Biochemist: The target is an ACB domain-containing protein, with this sequence: MSDLRPAFDQAAEDVKRLDHRPDNDTLLKLYALYKQGSEGDAGGGQPGFFDFVGTAKHEAWMQLRGLPQDEAMRRYIALVEQLRA

The starting nanobody is: QVQLVESGGGLVQAGGSLRLSCAASGGTISTYSMGWYRQAPGKQRELVAAIDTGGSTEYGDFVKGRFTISRGNAKNTVYLQMNSLSVEDTAVYYCAADDQGFRVKFLYNELIYDYWGQGTQVTVSS

Co-folded model of the target and the binder:
């Protein structure tokens, strides 16, 4: 059994250094996988403001409810590696 | 839960200056990329200024040297110094934070930011 936390933390550092601008769908996936991996299922709370952007991010995270944190970490790591290639 | 609270807005005459503050709680701004946005009535929200964790900055084209974003990590606060204000600068100004720490070149995209303040009104009279 491997500990995903170091690789997950490294991926979060690597995303800061992307050379290419991710499109909006990819940004939503990055956000949702990061939150699911780090915090687990989205709760009932919403961002503190009623705007389109915060709603879309929350909905993307909500769609991952039930995904185990370690699987979310694996998918986040893979997505970041794909974006760096 | 990270909360951002803007302050320092108000009424100012054209040619004047204001300093906006964005105080953060529940998080540490030194690890966030930070941005200021503004929205005038009937207009789309637009980037005013952004600063990444490395200290690199980006400004909206309309700023043209008049505004400066800075970071006060000891006070967990980000600032916007606004000089040479004109009527066109009248808007609600929002502070925003990205806890993933994207580089400044990505910070013009509102989807980057995870947390938003409630805004502070800036009104510039002629």
């Amino acid at each position: 059994m491997s500990d995903l936390r170091p690789a997950f933390d490294q991926a979060a550092e690597d995303v800061k250094r992307l050379d290419h601008r991710p499109d909006n769908d990819t940004l939503l996936k990055l956000y949702a996988l990061y939150k699911q991996g780090s915090e687990g299922d989205a709760g009932g709370g919403q961002p503190g403001f009623f705007d389109f952007v915060g709603t879309a991010k929350h909905e993307a995270w909500m769609q991952l409810r039930g995904l185990p944190q370690d699987e979310a970490m694996r998918r986040y790591i893979a997505l970041v590696e794909q974006l760096r290639a | 839960q990270v909360q951002l609270v803007e302050s320092g807005g108000g009424l100012v005459q054209a040619g004047g200056s204001l300093r906006l503050s964005c105080a953060a709680s529940g998080g540490t701004i030194s690890t966030y990329s930070m941005g200021w946005y503004r929205q005038a009535p009937g207009k789309q929200r637009e980037l005013v200024a952004a600063i990444d964790t490395g200290g690199s900055t980006e400004y909206g084209d309309f700023v043209k040297g008049r505004f400066t974003i800075s970071r006060g990590n000891a006070k967990n606060t980000v600032y916007l110094q606004m000089n040479s204000l004109s009527v066109e600068d009248t808007a609600v100004y929002y502070c925003a934070a990205d806890d993933q720490g994207f580089r400044v070149k990505f910070l013009y995209n509102e989807l980057i930011y995870d947390y938003w303040g409630q805004g502070t009104q800036v009104t510039v009279s002629s």

Structural biologist: All structures and binding outcomes here are computed predictions, not measurements.

Biochemist: What does p.Leu111Phe do in the binder's CDR3 loop?

Structural biologist: It scores above the start and becomes the incumbent, the design to beat. The start has no reliable placement on the target, so there are no old contacts to compare. Phe111 rests against the target's helical Asn24, Leu27, Leu28, Val53 and Lys57, and its backbone hydrogen-bonds to that lysine. The larger ring probably fills this mostly nonpolar patch better.

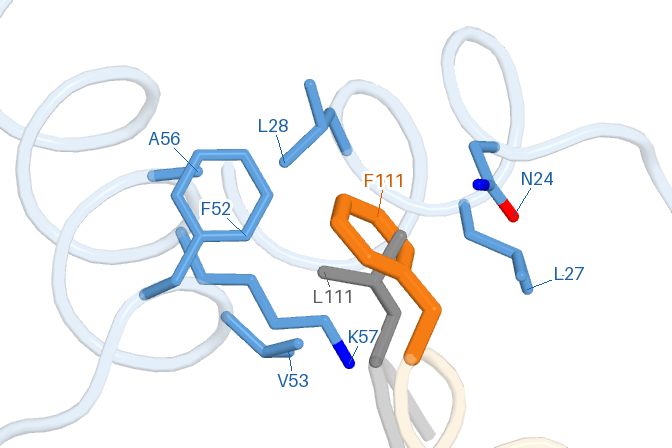
The p.Leu111Phe substitution, with the old side chain gray, the new one orange, and target residues including Leu27, Leu28, Val53 and Lys57 blue. Only one of the repeated predictions is pictured each time, with dashes for its possible hydrogen bonds; the text counts only contacts that most of the models share.

Biochemist: And p.Asn109Asp, in the same loop?

Structural biologist: That mutant ranks far higher and takes over as incumbent. Asn109 simply lies against target Arg21, whereas the similarly sized aspartate carries a negative charge and forms a salt bridge with it. Binder Thr53, Arg103 and Lys105 also gain contacts with target Lys16, Arg17 and Asp19, respectively, so the charge pair may settle this whole edge.

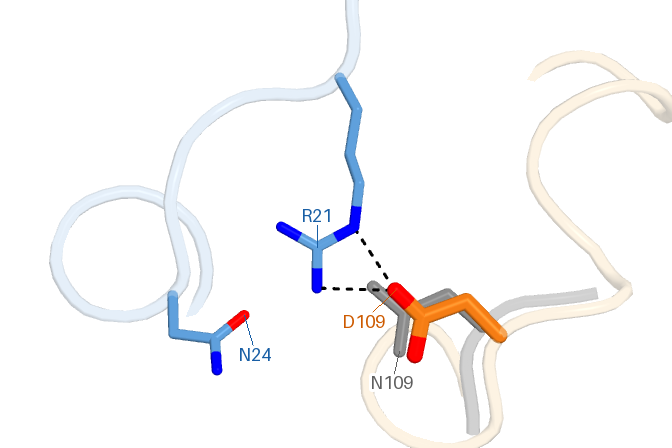
The p.Asn109Asp substitution beside target Arg21 and Asn24.

Biochemist: How does p.Gln100Met, earlier in CDR3, compare?

Structural biologist: It ranks about level, so the incumbent stays. Gln100 touches target Leu30 and hydrogen-bonds to Tyr76. Methionine gives up that bond but lies against target Leu30, Tyr31 and Tyr34, while binder Thr53 leaves target Lys16. The added nonpolar packing seems to balance the losses.

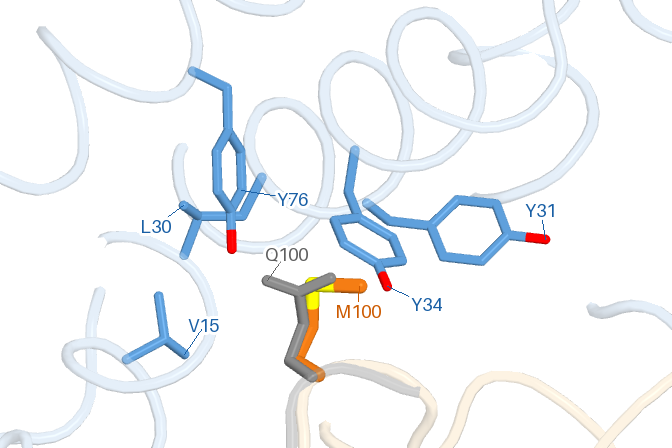
The p.Gln100Met substitution among target Leu30, Tyr31, Tyr34 and Tyr76.

Biochemist: What about p.Asp114Tyr, near the end of CDR3?

Structural biologist: It scores far below the incumbent. Asp114 contacts target Tyr31 and forms a salt bridge with Lys57. Tyrosine reaches further, adding target Pro47, Gly54 and a hydrogen bond to His58, but forfeits the bridge. Binder Gln100 also loses its contacts, and binder Arg103 sits near the like-charged target Arg17. Touching more surface apparently cannot repay those costs.

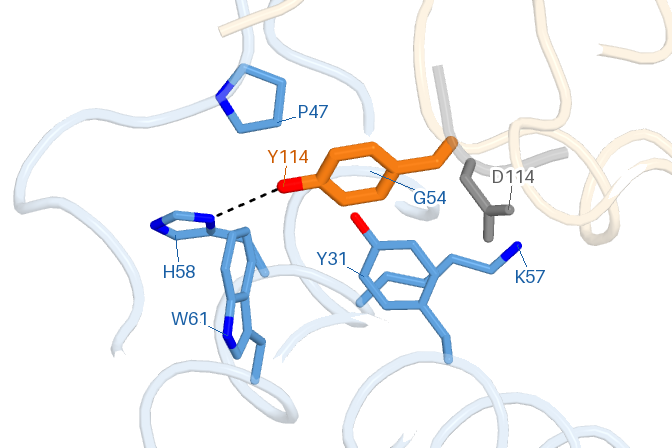
The p.Asp114Tyr substitution with target Tyr31, Pro47, Gly54, Lys57 and His58.

Biochemist: And p.Asp114Asn at that position?

Structural biologist: It is inferior by the score. Asparagine still meets target Tyr31, but offers Lys57 a hydrogen bond in place of the salt bridge. Among other losses, the hydrogen bonds from binder Gln100 and Ile112 disappear. Since the shape hardly changes, the charge probably matters.

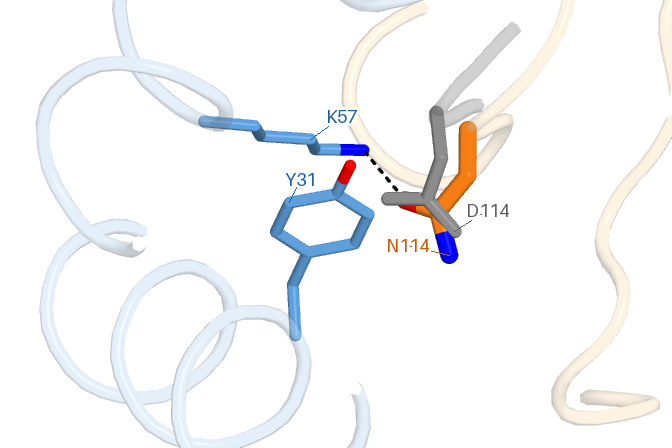
The p.Asp114Asn substitution next to target Tyr31 and Lys57.

Biochemist: Where does p.Gly101Leu, also in CDR3, rank?

Structural biologist: Far lower than the incumbent. Gly101 only grazes target Lys16, and the mutant cannot be placed with confidence, so contacts offer no explanation. There may be no room for a side chain, or the loop may need a backbone shape that glycine adopts most easily.

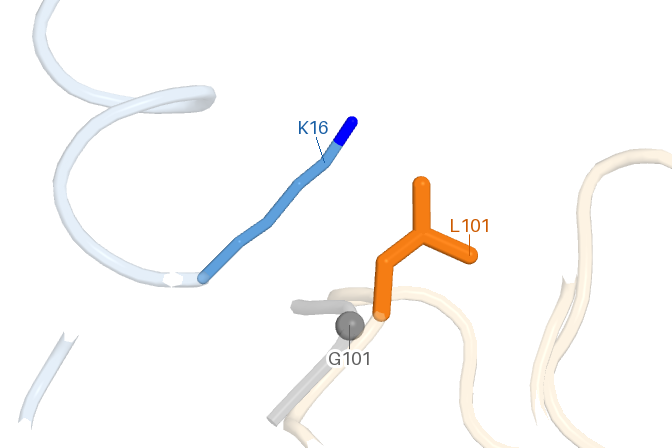
The p.Gly101Leu substitution near target Lys16.

Biochemist: Back at 114, what happens with p.Asp114Glu?

Structural biologist: This mutant scores below the incumbent. Glutamate preserves both the contact with target Tyr31 and the salt bridge to Lys57. However, binder Tyr113 loses its backbone bond to that lysine, and binder Gln100 parts from target Leu30 and Tyr76. The extra methylene plausibly shifts the loop, suggesting that length matters alongside charge.

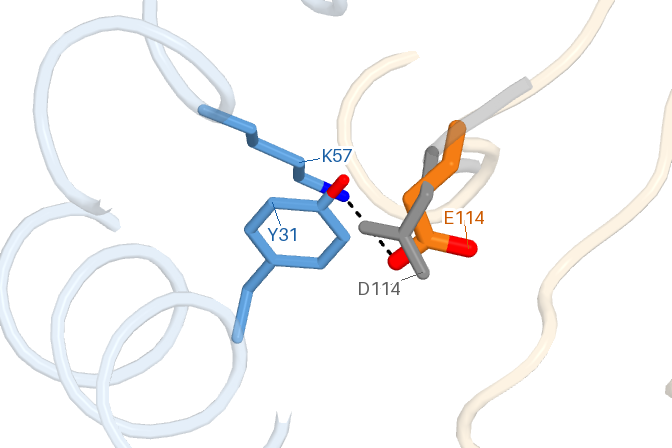
The p.Asp114Glu substitution with target Tyr31 and Lys57.

Biochemist: How does the CDR3 substitution p.Phe102Ile fare?

Structural biologist: It ranks lower. Phe102 nestles against target Val15, Pro22 and Leu27, while isoleucine merely brushes the valine and proline. Binder Lys105 also loses its packing and hydrogen bond with target Asp19, though binder Ile112 picks up target Arg21. Isoleucine is hydrophobic too, but seems to lack the ring's reach.

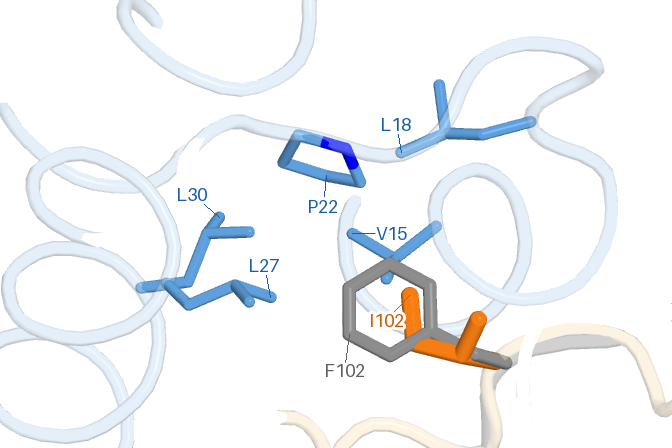
The p.Phe102Ile substitution among target Val15, Leu18, Pro22 and Leu27.

Biochemist: What about changing two CDR3 residues together, p.Gly101Glu + p.Arg103Lys?

Structural biologist: The pair is far inferior by the score. In the incumbent, Gly101 skims target Lys16, and Arg103 lies against target Arg17 while forming a salt bridge with Asp19. The mutant has no dependable binding geometry. Lysine retains the positive charge, which makes losing glycine the likelier cause, but neither substitution is isolated.

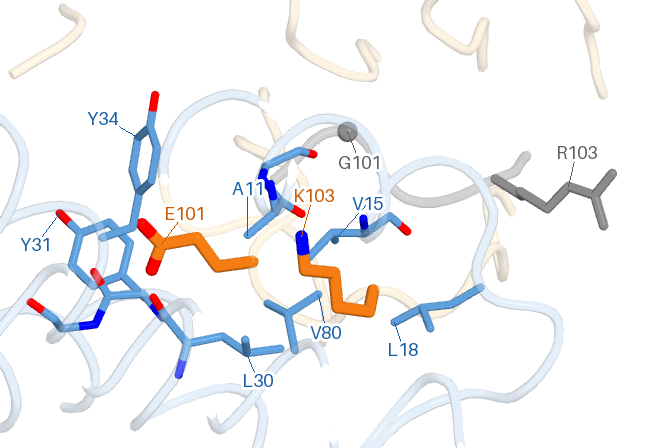
The p.Gly101Glu + p.Arg103Lys mutant laid onto the earlier design's pose, with target residues including Ala12, Val15, Leu18 and Tyr31.

Biochemist: And p.Gly101Asp + p.Asp109Asn?

Structural biologist: That scores far below the incumbent. It removes the charge that pairs with target Arg21 and replaces the glycine beside target Lys16, and no trustworthy complex emerges. The earlier design with Asn109 also ranks far lower but can still be placed, so Asp101 probably adds harm of its own.

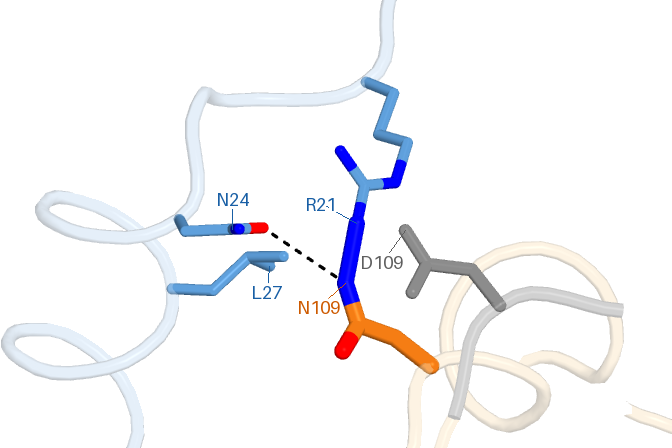
The p.Asp109Asn substitution near target Arg21, Asn24 and Leu27.

Biochemist: What does p.Glu110Val do in CDR3?

Structural biologist: It scores about the same, and the incumbent is retained. Glutamate and valine alike make only glancing contact with target Val53. Exchanging an acid for a small hydrophobic residue with so little effect suggests that this side chain contributes little to the interface.

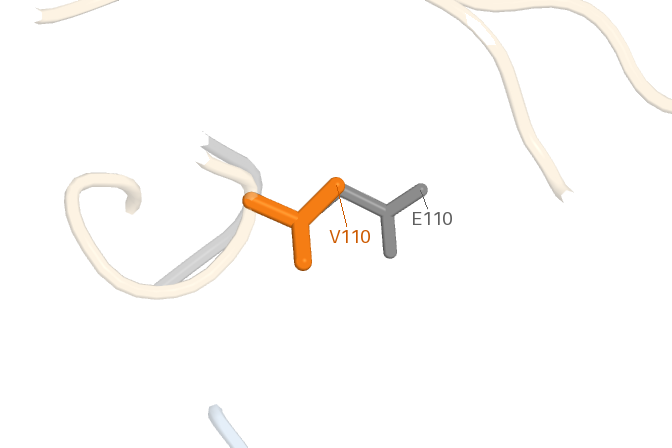
The p.Glu110Val substitution, with no target residue close enough to be drawn.

Biochemist: Further along the loop, how does p.Tyr113Asp compare?

Structural biologist: It ranks far lower. Tyr113 hydrogen-bonds to target Lys57 through its backbone, which aspartate could also do in principle, yet the mutant's placement is uncertain. The contacts don't explain this. Perhaps the ring supports the loop's shape, or another negative charge beside binder Asp114 disturbs it.

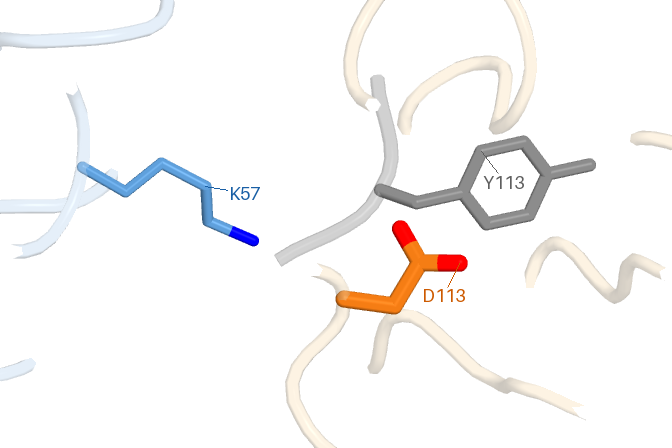
The p.Tyr113Asp substitution beside target Lys57.

Biochemist: What is the result for p.Phe111Ser?

Structural biologist: By the score, it is inferior to the incumbent. Serine keeps the backbone bond to target Lys57 but loses all of the ring's packing, including that against target Leu27, Leu28 and Val53. A small polar side chain presumably leaves this greasy patch uncovered.

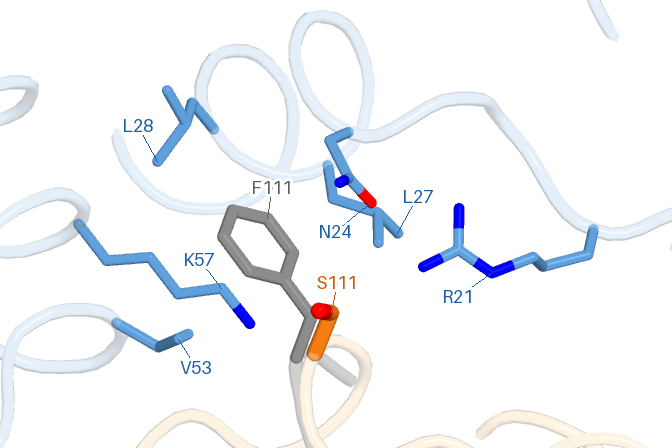
The p.Phe111Ser substitution facing target Asn24, Leu27, Leu28, Val53 and Lys57.

Biochemist: And next door, p.Ile112Tyr?

Structural biologist: It scores below the incumbent. Like isoleucine, tyrosine touches target Leu27 and bonds to Lys57 through its backbone, and it adds packing and a hydrogen bond with target Arg21. But binder Phe111, Tyr115 and Trp116 lose their packing against target Lys57, Tyr31 and Asp51, respectively. The bulkier residue may win its contacts by displacing its neighbors.

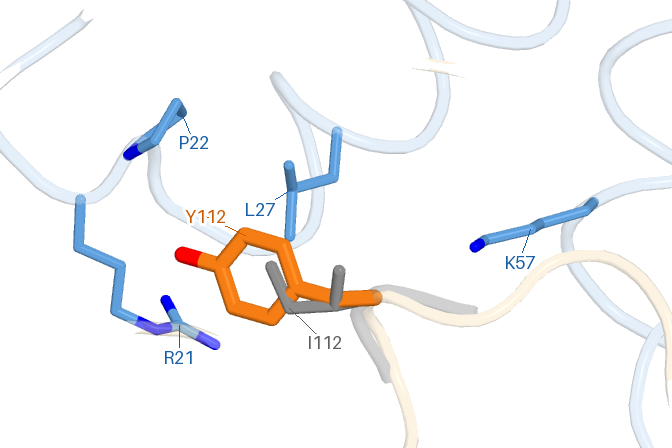
The p.Ile112Tyr substitution with target Arg21, Pro22, Leu27 and Lys57.

Biochemist: How about p.Asp109Ser?

Structural biologist: That mutant ranks far lower. Serine touches target Arg21 and hydrogen-bonds to it, but the salt bridge is gone. Binder Thr53 and Lys105 lose packing, and binder Arg103 comes near the positive charge of target Arg17. With asparagine also far behind aspartate, a neutral polar group looks like a poor replacement for the charge.

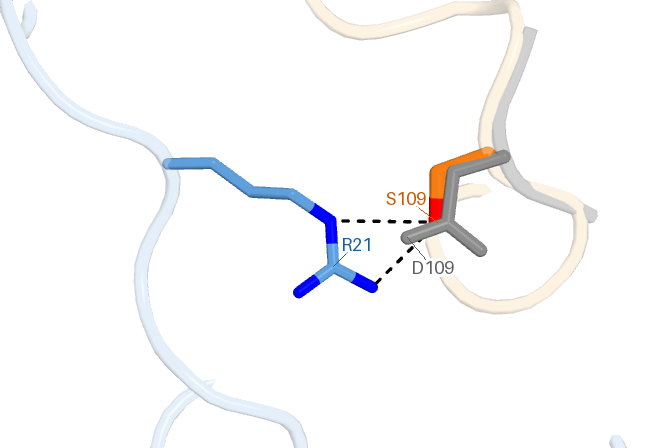
The p.Asp109Ser substitution next to target Arg21.

Biochemist: What comes of p.Phe102Gly + p.Phe111Met?

Structural biologist: It is far inferior by the score. The ring that covers target Val15 and Pro22 goes, as does the one over target Leu28 and Val53, and no convincing arrangement is predicted. Both normally meet target Leu27, so the hydrophobic center of the interface is probably disrupted, though each substitution's share is unknown.

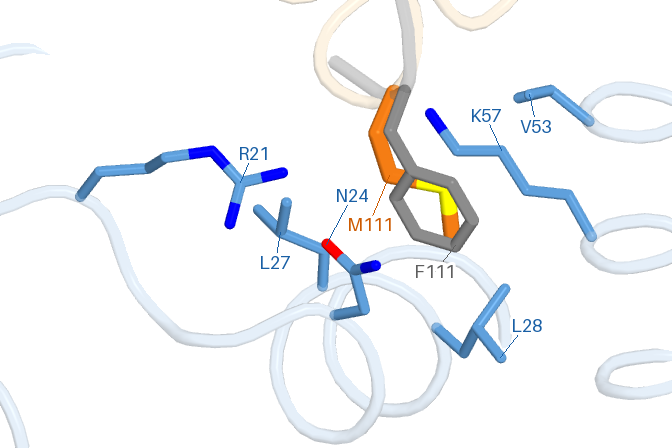
The p.Phe111Met substitution among target Leu27, Leu28, Val53 and Lys57.

Biochemist: And p.Asp99Glu + p.Gln100Met, near the start of CDR3?

Structural biologist: This mutant scores above the incumbent and replaces it. Glu99 keeps the salt bridge that aspartate makes with target Lys35 and adds packing against Tyr34 and Lys35, despite approaching the negative target Glu39. Met100 again trades the bond to target Tyr76 for contact with Tyr31 and Tyr34, and binder Tyr115 gains a hydrogen bond to target Tyr31. Methionine alone ranks level, so the longer acid appears to make the difference, but it may need methionine beside it.

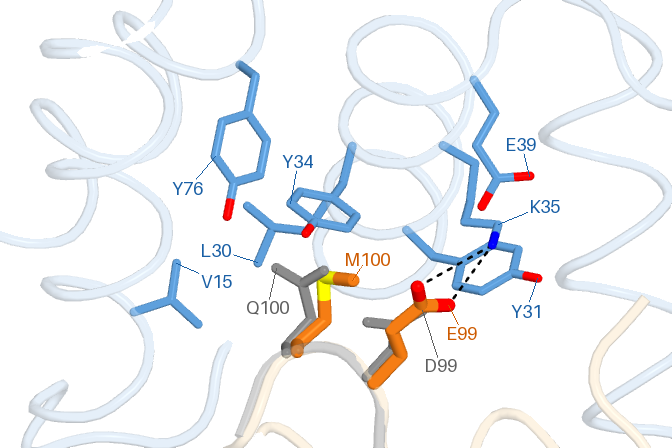
The p.Asp99Glu + p.Gln100Met substitutions with target Leu30, Tyr31, Tyr34, Lys35 and Glu39.

Biochemist: Which design ranks highest overall?

Structural biologist: That one, which scores far above the start and has a confidently predicted interface. It carries p.Asp99Glu + p.Gln100Met + p.Asn109Asp + p.Leu111Phe, and its sequence is: QVQLVESGGGLVQAGGSLRLSCAASGGTISTYSMGWYRQAPGKQRELVAAIDTGGSTEYGDFVKGRFTISRGNAKNTVYLQMNSLSVEDTAVYYCAADEMGFRVKFLYDEFIYDYWGQGTQVTVSS

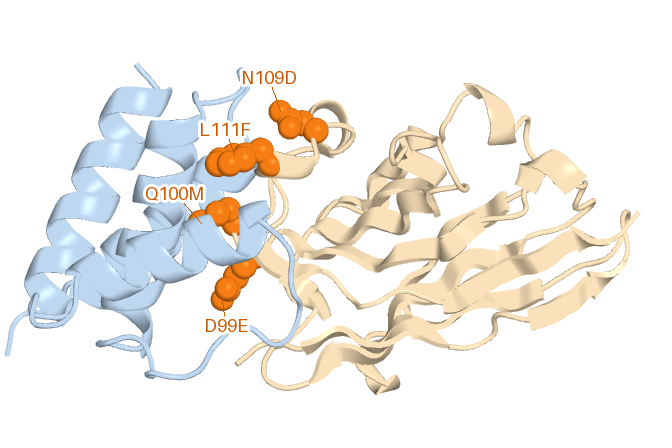
The whole final complex, with the target pale blue, the binder pale orange, and side chains that differ from the start as orange spheres.

Biochemist: So what does this target want from a binder?

Structural biologist: The predictions favor an interface carried by CDR3, combining hydrophobic packing with matched charges. They prefer phenylalanine at binder positions 102 and 111, covering the surface around target Leu27, and aspartate at 109 and 114, pairing with target Arg21 and Lys57. Binder Glu99 and Met100 together suit the target helix bearing Tyr34 and Lys35. In the final model, binder Arg103 and Lys105 pair with target Asp19, while the binder's backbone from 111 to 113 holds target Lys57.

They also favor keeping binder Gly101, Ile112 and Tyr113, whereas position 110 tolerates valine. The changes to avoid are shrinking either phenylalanine, neutralizing either aspartate, lengthening the side chain at 114, and adding bulk that gains local contacts at the expense of those elsewhere.